Student: An arginine on one of the target's helices meets two hydrophobic side chains and an aspartate from our 70-residue minibinder. The target is a response regulator receiver domain-containing protein from Acidobacteriaceae.

Target sequence: MIDSALEPRHPICSQRIGHKRFDVEIQRSPTTRHCILCVDDEVAGTRMRCDLLEQEGYSVVLCNHPLEALRCDLSAFSLAIVDFEMPVINGRDLLLRLRALGARFPVVLLSGSVDDLSDDDRILFSRCISKGSPVQRLLDTLVEFLNSNEIPDFGA

Starting binder: PPSKYANYSKEKLEELALALLDIVNQGLPEDSPVYKEFMELHGGDPEVALENGEEIFDEVVDEIIKREKQ

Modelled complex:
């Protein structure tokens, strides 16, 4: 129905869009459905955050272990939200490995210790957000990166 | 249930997973005692990259995740 570029199916998103009735475009169809990769080893808070993202219309794939994220089909994602402090590989290492695998989408750091990041680590991420910030700050950031009329061409 | 990874601690499995990821992305890992140990135990040459490193990586990651759910 949609041409090839506008609403591709995202095979790795485990969410059944709508989980039930698909959609229907009652109202003029949605502009773009984005799939967000979330990587954070803290289970309960992350699940709540992902539920809020789904309420906002995003599809979400949650990985509670950073190695899981490295197995995903990265072409399916429009943006990733990653924690910094994770076992095995931290958020910086994960970002670098995602880029080495060809990911070009923005990567937003969501961390409880943003103030402790070095400047060199901080500049690698498209945006750094403290977990202590109101969740609206994250939602606004997603809108900025994903629903902007501008060309998202940072290459990062 | 005993797997072929039953004798590896979770920490060793994590080290092995990272080494295998390097093989998949860029060739032989530079410094991985656990990869060398794995290759020797399975009759391989520790100075040679595994041909099926991606498959082994997936198996190792599956085992790590399985243990975290226990």
């Amino acid at each position: 129905m949609i041409d090839s570029a506008l609403e591709p199916r995202h095979p790795i998103c485990s969410q059944r869009i709508g989980h039930k009735r698909f959609d229907v475009e009652i109202q003029r169809s949605p502009t773009t459905r984005h799939c967000i990769l979330c990587v954070d080893d803290e289970v309960a808070g992350t699940r709540m955050r992902c539920d809020l993202l789904e309420q906002e219309g995003y599809s979400v794939v949650l990985c509670n272990h950073p190695l899981e994220a490295l197995r995903c089909d990265l072409s399916a994602f429009s943006l990733a939200i990653v924690d910094f402090e994770m076992p095995v590989i931290n958020g910086r290492d994960l970002l670098l490995r995602l880029r080495a695998l060809g990911a070009r989408f923005p990567v937003v750091l969501l961390s409880g210790s943003v103030d402790d990041l070095s400047d060199d680590d901080r500049i690698l991420f498209s945006r750094c957000i403290s977990k202590g910030s109101p969740v609206q700050r994250l939602l606004d950031t997603l809108v900025e990166f994903l629903n902007s009329n501008e060309i998202p061409d940072f290459g990062a | 249930p005993p797997s072929k990874y039953a004798n590896y601690s979770k920490e060793k499995l994590e080290e092995l997973a990272l080494a295998l990821l390097d093989i998949v992305n860029q060739g032989l890992p530079e410094d991985s005692p656990v990869y060398k140990e794995f290759m020797e135990l399975h009759g391989g040459d520790p100075e040679v990259a595994l041909e099926n490193g991606e498959e082994i990586f997936d198996e190792v990651v599956d085992e790590i995740i399985k243990r975290e759910k226990q």

How do they fit together?

Tutor: Every structure and outcome here is computed, with no measurement behind it. That arginine, target R71, lies against binder F57 and V61 and forms a salt bridge with D62, all on helix 3. V61 also touches target L67, and binder I65 meets target H65 and E68. On binder helix 1, E14 touches target V88, L18 target I89, L21 target L70 and R97, and N25 target L101, while D22 pairs with target R97.

Student: What is the verdict on D58H/I65Q: tighter, looser or the same?

Tutor: Far looser, in the prediction. On helix 3, D58 grazes target R71 and I65 rests on target H65 and E68, but the variant cannot be placed reliably. Losing either the negative charge or the hydrophobic side chain could be responsible. The start remains the running best.

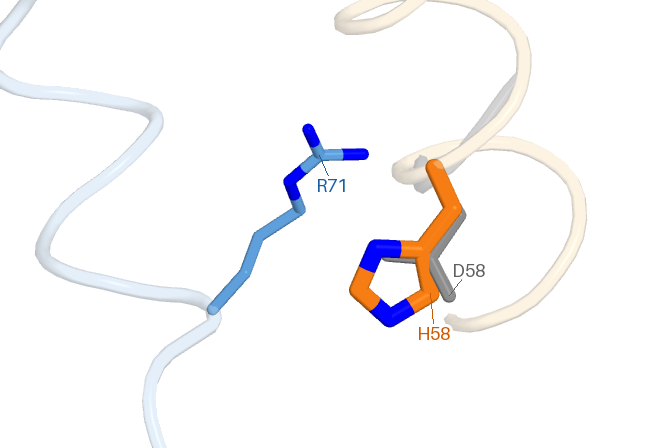
D58H beside target R71, overlaid on the earlier pose, with the old side chain gray, the new one orange and the target blue. Here and below, any dashes link polar atoms that lie close in one sampled model; the text follows the consensus of the predictions, so the two can differ.

Student: Were the binder to carry E14W, how would it fare?

Tutor: Likely far worse than the running best. E14 on helix 1 touches target V88, and with tryptophan no dependable pose emerges. The large ring may not fit there.

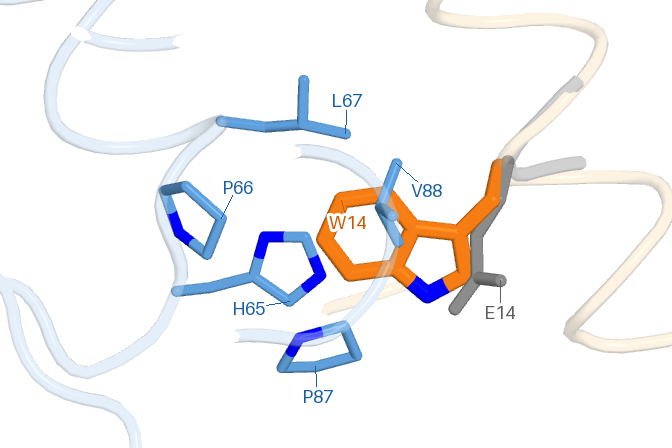
E14W overlaid on the earlier pose, near target L67, P87 and V88.

Student: Briefly, H42A and binding?

Tutor: Essentially no predicted effect, so H42 stays. Neither side chain at this helix 2 position keeps contact with the target, although the pose shifts and binder D58 settles against target R71.

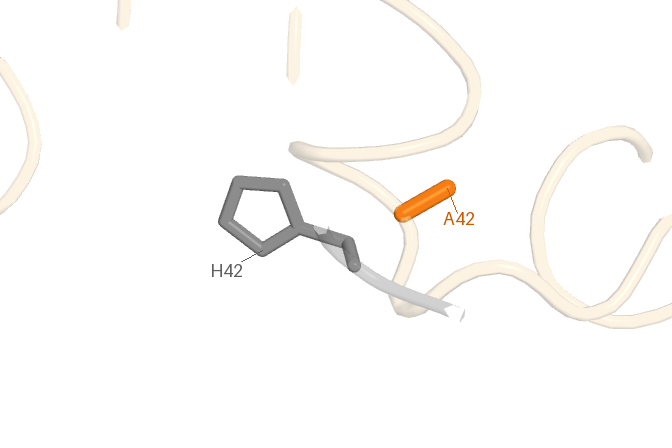
H42A, with the old binder overlaid on the new pose.

Student: What would you expect E68W to do to binding?

Tutor: Probably strengthen it. Binder E68, late in helix 3, only brushes target H65. In a shifted pose, tryptophan lies against target D41, N64 and H65, presumably because its broad ring covers surface that glutamate cannot. This becomes the running best.

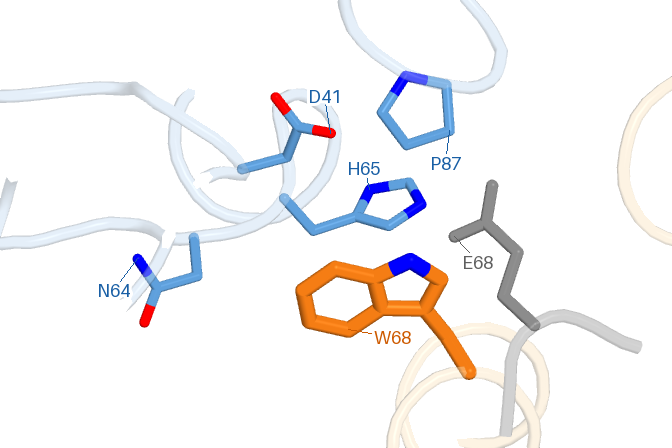
E68W with target D41, N64, H65 and P87.

Student: Tighter, looser or the same with N25I/V61A?

Tutor: Tighter, as modelled, and both changes carry forward. On helix 1, I25 rests on target A100 and L101, a hydrophobic patch that asparagine only skims. On helix 3, A61 keeps valine's contact with target L67 but gives up R71. As the pose adjusts, binder F57 gains target L67, and binder D58 loses a backbone hydrogen bond with target R71. Neither change can take the credit alone.

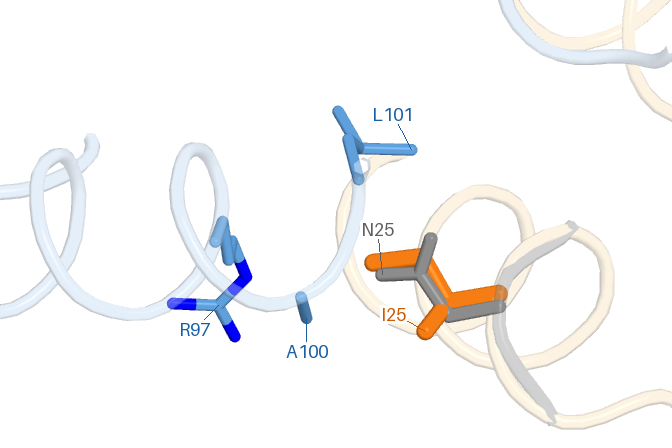
N25I near target R97, A100 and L101, with the old binder overlaid on the new pose.

Student: How would a design with A19I compare?

Tutor: Likely on par with the running best, which stands. Although position 19 is on helix 1, neither alanine nor isoleucine steadily touches the target.

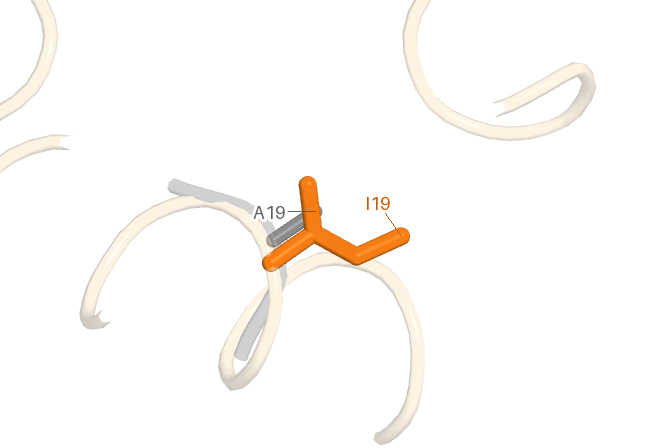
A19I, with the old binder overlaid on the new pose.

Student: In short, L18D/I25W and binding?

Tutor: A severe predicted loss. L18 lies on target I89 and I25 on target A100 and L101, whereas the variant has no trustworthy pose. A charge against hydrophobic surface, an oversized ring, or both could dislodge helix 1.

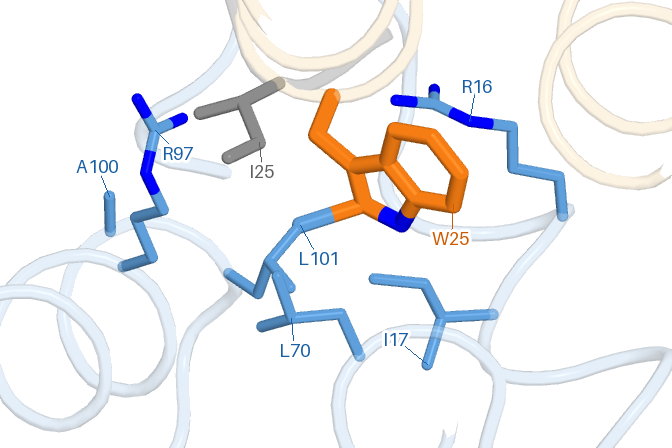
I25W with target L70, R97, A100 and L101.

Student: What, if anything, should E54W do?

Tutor: It is expected to strengthen binding, and joins the running best. E54 on helix 3 touches target R16 and I17; after a shift, tryptophan meets target L101 instead, plausibly a good partner for its hydrophobic ring. The backbone hydrogen bond between binder D58 and target R71 returns.

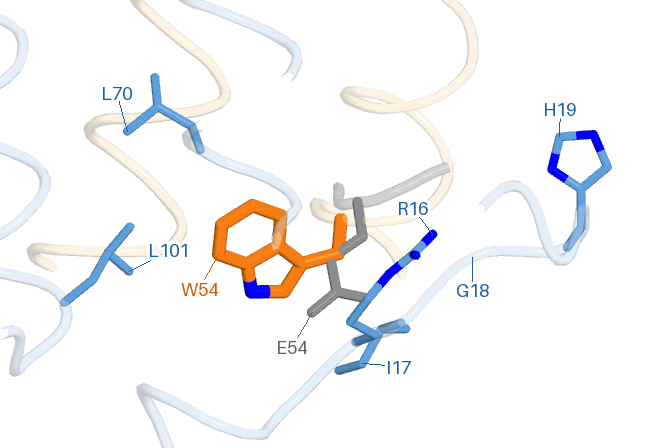
E54W with target R16, I17, L70 and L101.

Student: Your verdict on K10T/V48T?

Tutor: Looser, by prediction. Neither position, on helices 1 and 3 respectively, holds a target contact before or after. Binder I25 loses target R97, but the contacts offer no clear explanation.

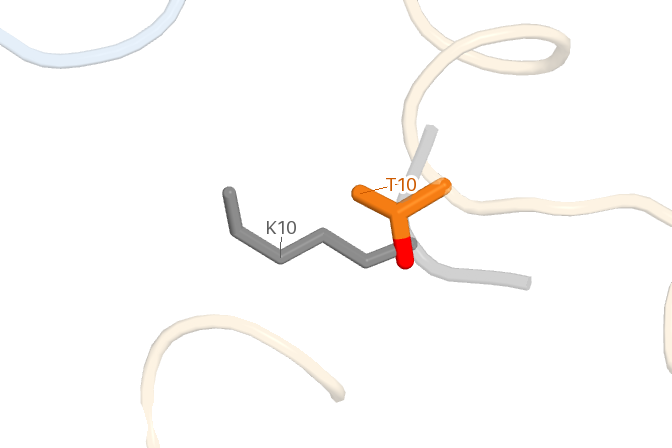
A close-up of K10T.

Student: How would the binder fare with E14L/D58S/I65V?

Tutor: Likely far worse. L14 still touches target V88, and V65 keeps target H65 while adding E68. Serine, however, only grazes target R71, where D58 makes a salt bridge and a backbone hydrogen bond. That loss is a plausible cause, though it is not isolated. The pose also moves, parting binder L18 from target V88 and binder I25 from target R97.

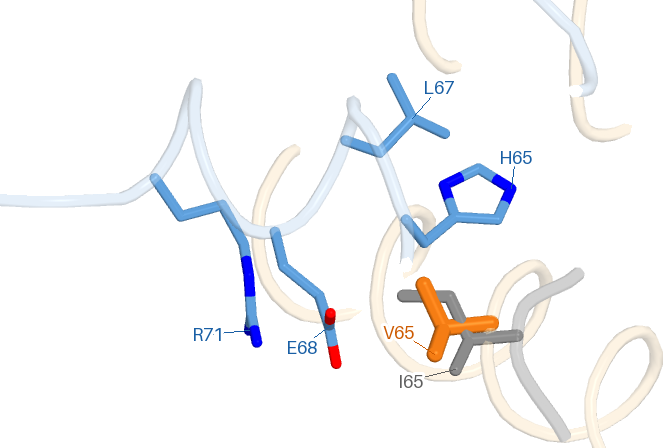
I65V with target H65, L67, E68 and R71.

Student: Briefly, W54V/E55N/F57A?

Tutor: It greatly impairs computed binding. W54 touches target L101, and F57 target L67 and R71; their smaller replacements hold nothing, and position 55 has no steady contact either way. In the shifted pose, binder L21 loses target R97 and binder D58 its backbone hydrogen bond. A new salt bridge from binder K69 to target E68 apparently cannot make up for the missing rings.

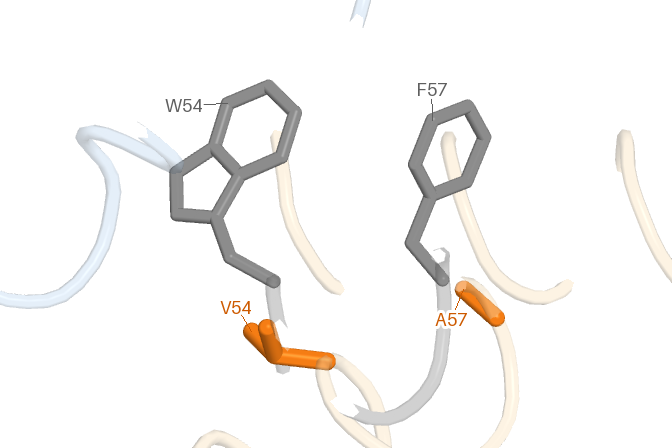
W54V and F57A, with the old binder overlaid on the new pose.

Student: What would you expect from K4P/Q26I/E51L?

Tutor: Stronger predicted binding, and all three carry forward. None of the old residues has a steady contact. Now I26 on helix 1 lies against target R97, A100 and L101, and L51 on helix 3 against target H10, while P4 in the loop stays free. The pose shifts: binder Y5 and Y8 hydrogen-bond to target R9 and D3, binder L41 meets target I2, and binder I25 leaves target R97 and L101. Engaging the target's N-terminal stretch may help, but the individual contributions are unknown.

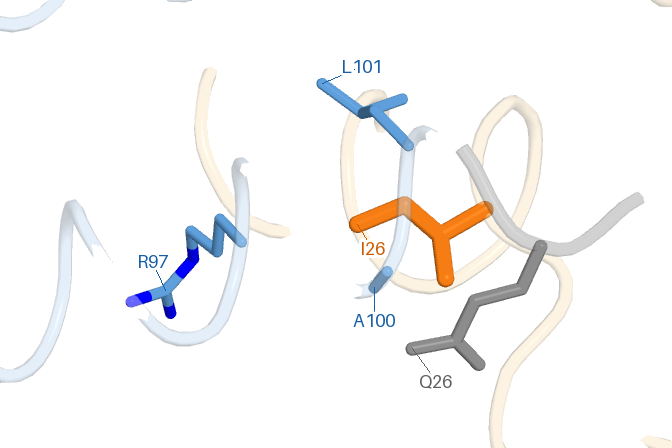
Q26I near target R97, A100 and L101, with the old binder overlaid on the new pose.

Student: Is N52K tighter, looser or the same?

Tutor: Much looser, as modelled. N52 on helix 3 touches target P8 and hydrogen-bonds to the backbone of target R9 and H10. Lysine does neither, suggesting that the short amide anchors this loop. The binder shifts, losing both tyrosine hydrogen bonds and L21's contact with target R97, although its I25 gains target A100 and L101 and its K69 pairs with target E68.

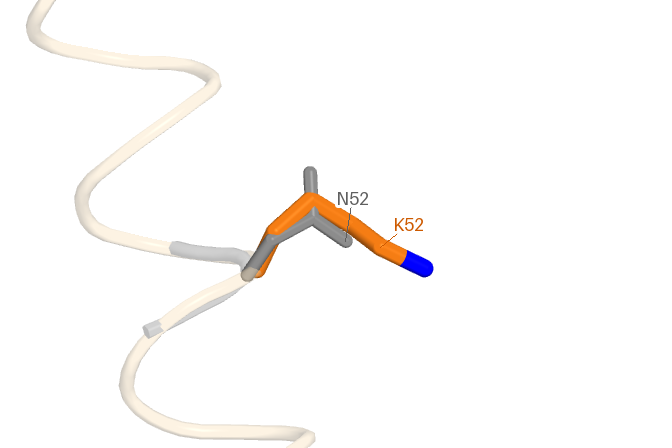
N52K, with the old binder overlaid on the new pose.

Student: Were the binder to carry I65P, how would it do?

Tutor: Likely far worse. Isoleucine's contacts with target H65 and E68 vanish, and the binder adopts a different pose. Proline lacks the backbone NH used in helical hydrogen bonds, so it may also distort helix 3.

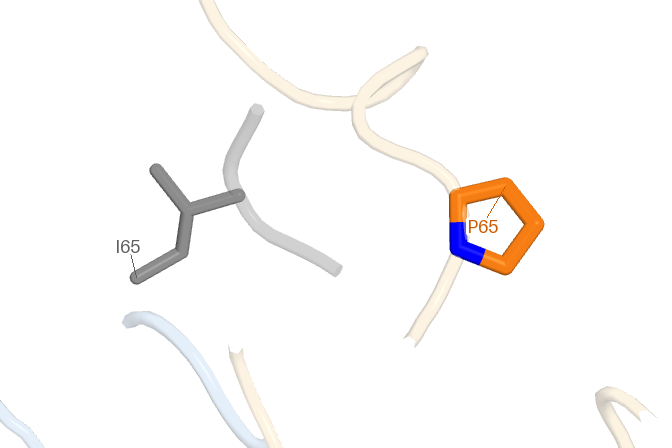
I65P, with the old binder overlaid on the new pose.

Student: H42W and binding, in brief?

Tutor: A large predicted drop. In the running best, H42 hydrogen-bonds to the backbone of target L6 and touches target P8. Tryptophan holds neither, and the shifted binder loses both tyrosine hydrogen bonds and I26's contact with target R97. Alanine is probably tolerated in the starting design because H42 has no steady partner there.

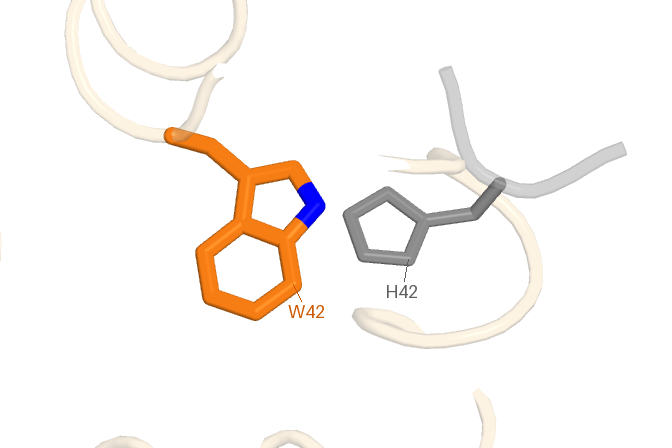
H42W, with the old binder overlaid on the new pose.

Student: What should I65A do to binding strength?

Tutor: Probably weaken it greatly. Where isoleucine covers target H65 and E68, alanine just grazes E68. Alanine suits helices, so lost bulk is the likelier cause. Binder P4, Y8 and L16 gain contacts near the target's N-terminus, but Y8 loses its hydrogen bond, L18 loses target I89 and I26 loses target A100.

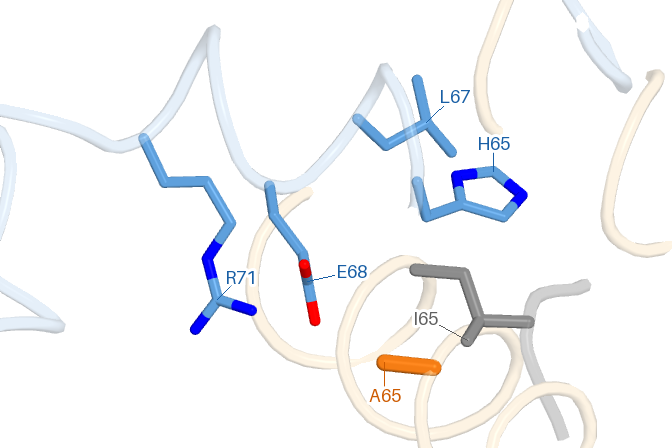
I65A with target H65, L67, E68 and R71.

Student: And the verdict on E14M/A61I?

Tutor: Far looser, in the prediction. M14 keeps target V88 and adds L67, while I61 keeps target L67 and adds R71, so the local contacts do not explain it. Elsewhere, binder P4, Y8 and L16 gain contacts, but Y8 loses its hydrogen bond to target D3, L41 loses target L6 and N52 loses target P8. The extra bulk may disturb the wider fit.

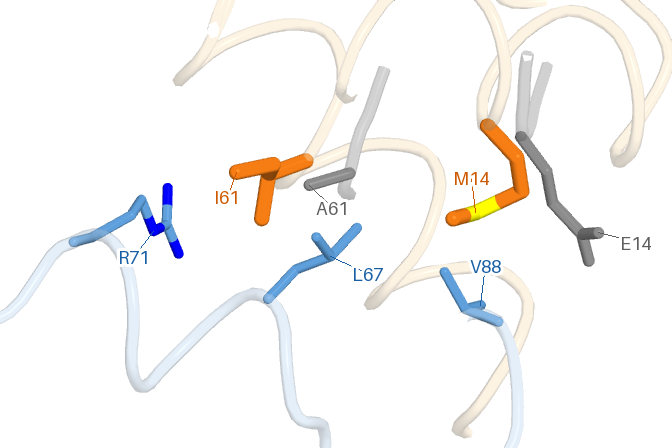
E14M/A61I with target L67, R71 and V88.

Student: Which design is best overall?

Tutor: The one carrying K4P/N25I/Q26I/E51L/E54W/V61A/E68W. It is predicted to bind far better than the start, with a confidently modelled interface.

Final sequence: PPSPYANYSKEKLEELALALLDIVIIGLPEDSPVYKEFMELHGGDPEVALLNGWEIFDEVADEIIKRWKQ

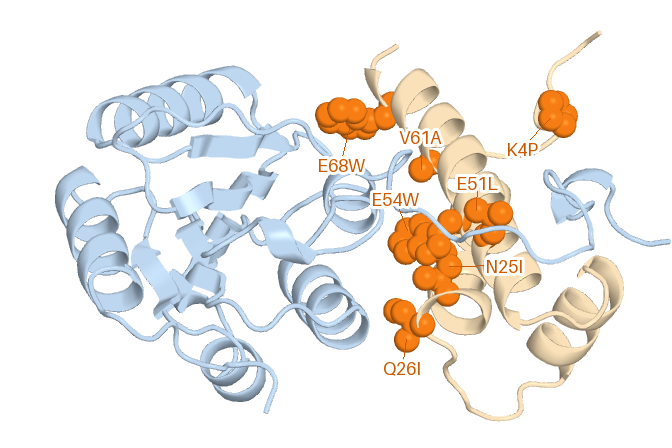
The final complex, with the target pale blue, the binder pale orange and side chains that differ from the start as orange spheres.

Student: So what does this target want from a binder?

Tutor: The predictions favor hydrophobic side chains along two helices. On binder helix 1, L18 meets target I89, L21 target L70 and R97, and I26 the patch around target A100 and L101. On helix 3, F57 and a small A61 cover target L67, while I65 and W68 share target H65. Tryptophan is also favored at binder position 54, though it has no steady contact in the final pose.

Around these, they favor acids facing the target's arginines: binder D22 for R97, D58 for R21 and R71, D62 for R71, and E59 for R9. The target's N-terminal stretch is best met by hydrogen bonders, with binder H42 and N52 reaching its backbone and Y5 and Y8 alongside.

They disfavor tryptophan at binder position 14 or 42, lysine at 52, and alanine or proline at 65. Less certainly, because the changes come in combinations, they argue against charging L18, removing the acid at 58, stripping the rings at 54 and 57, or enlarging A61.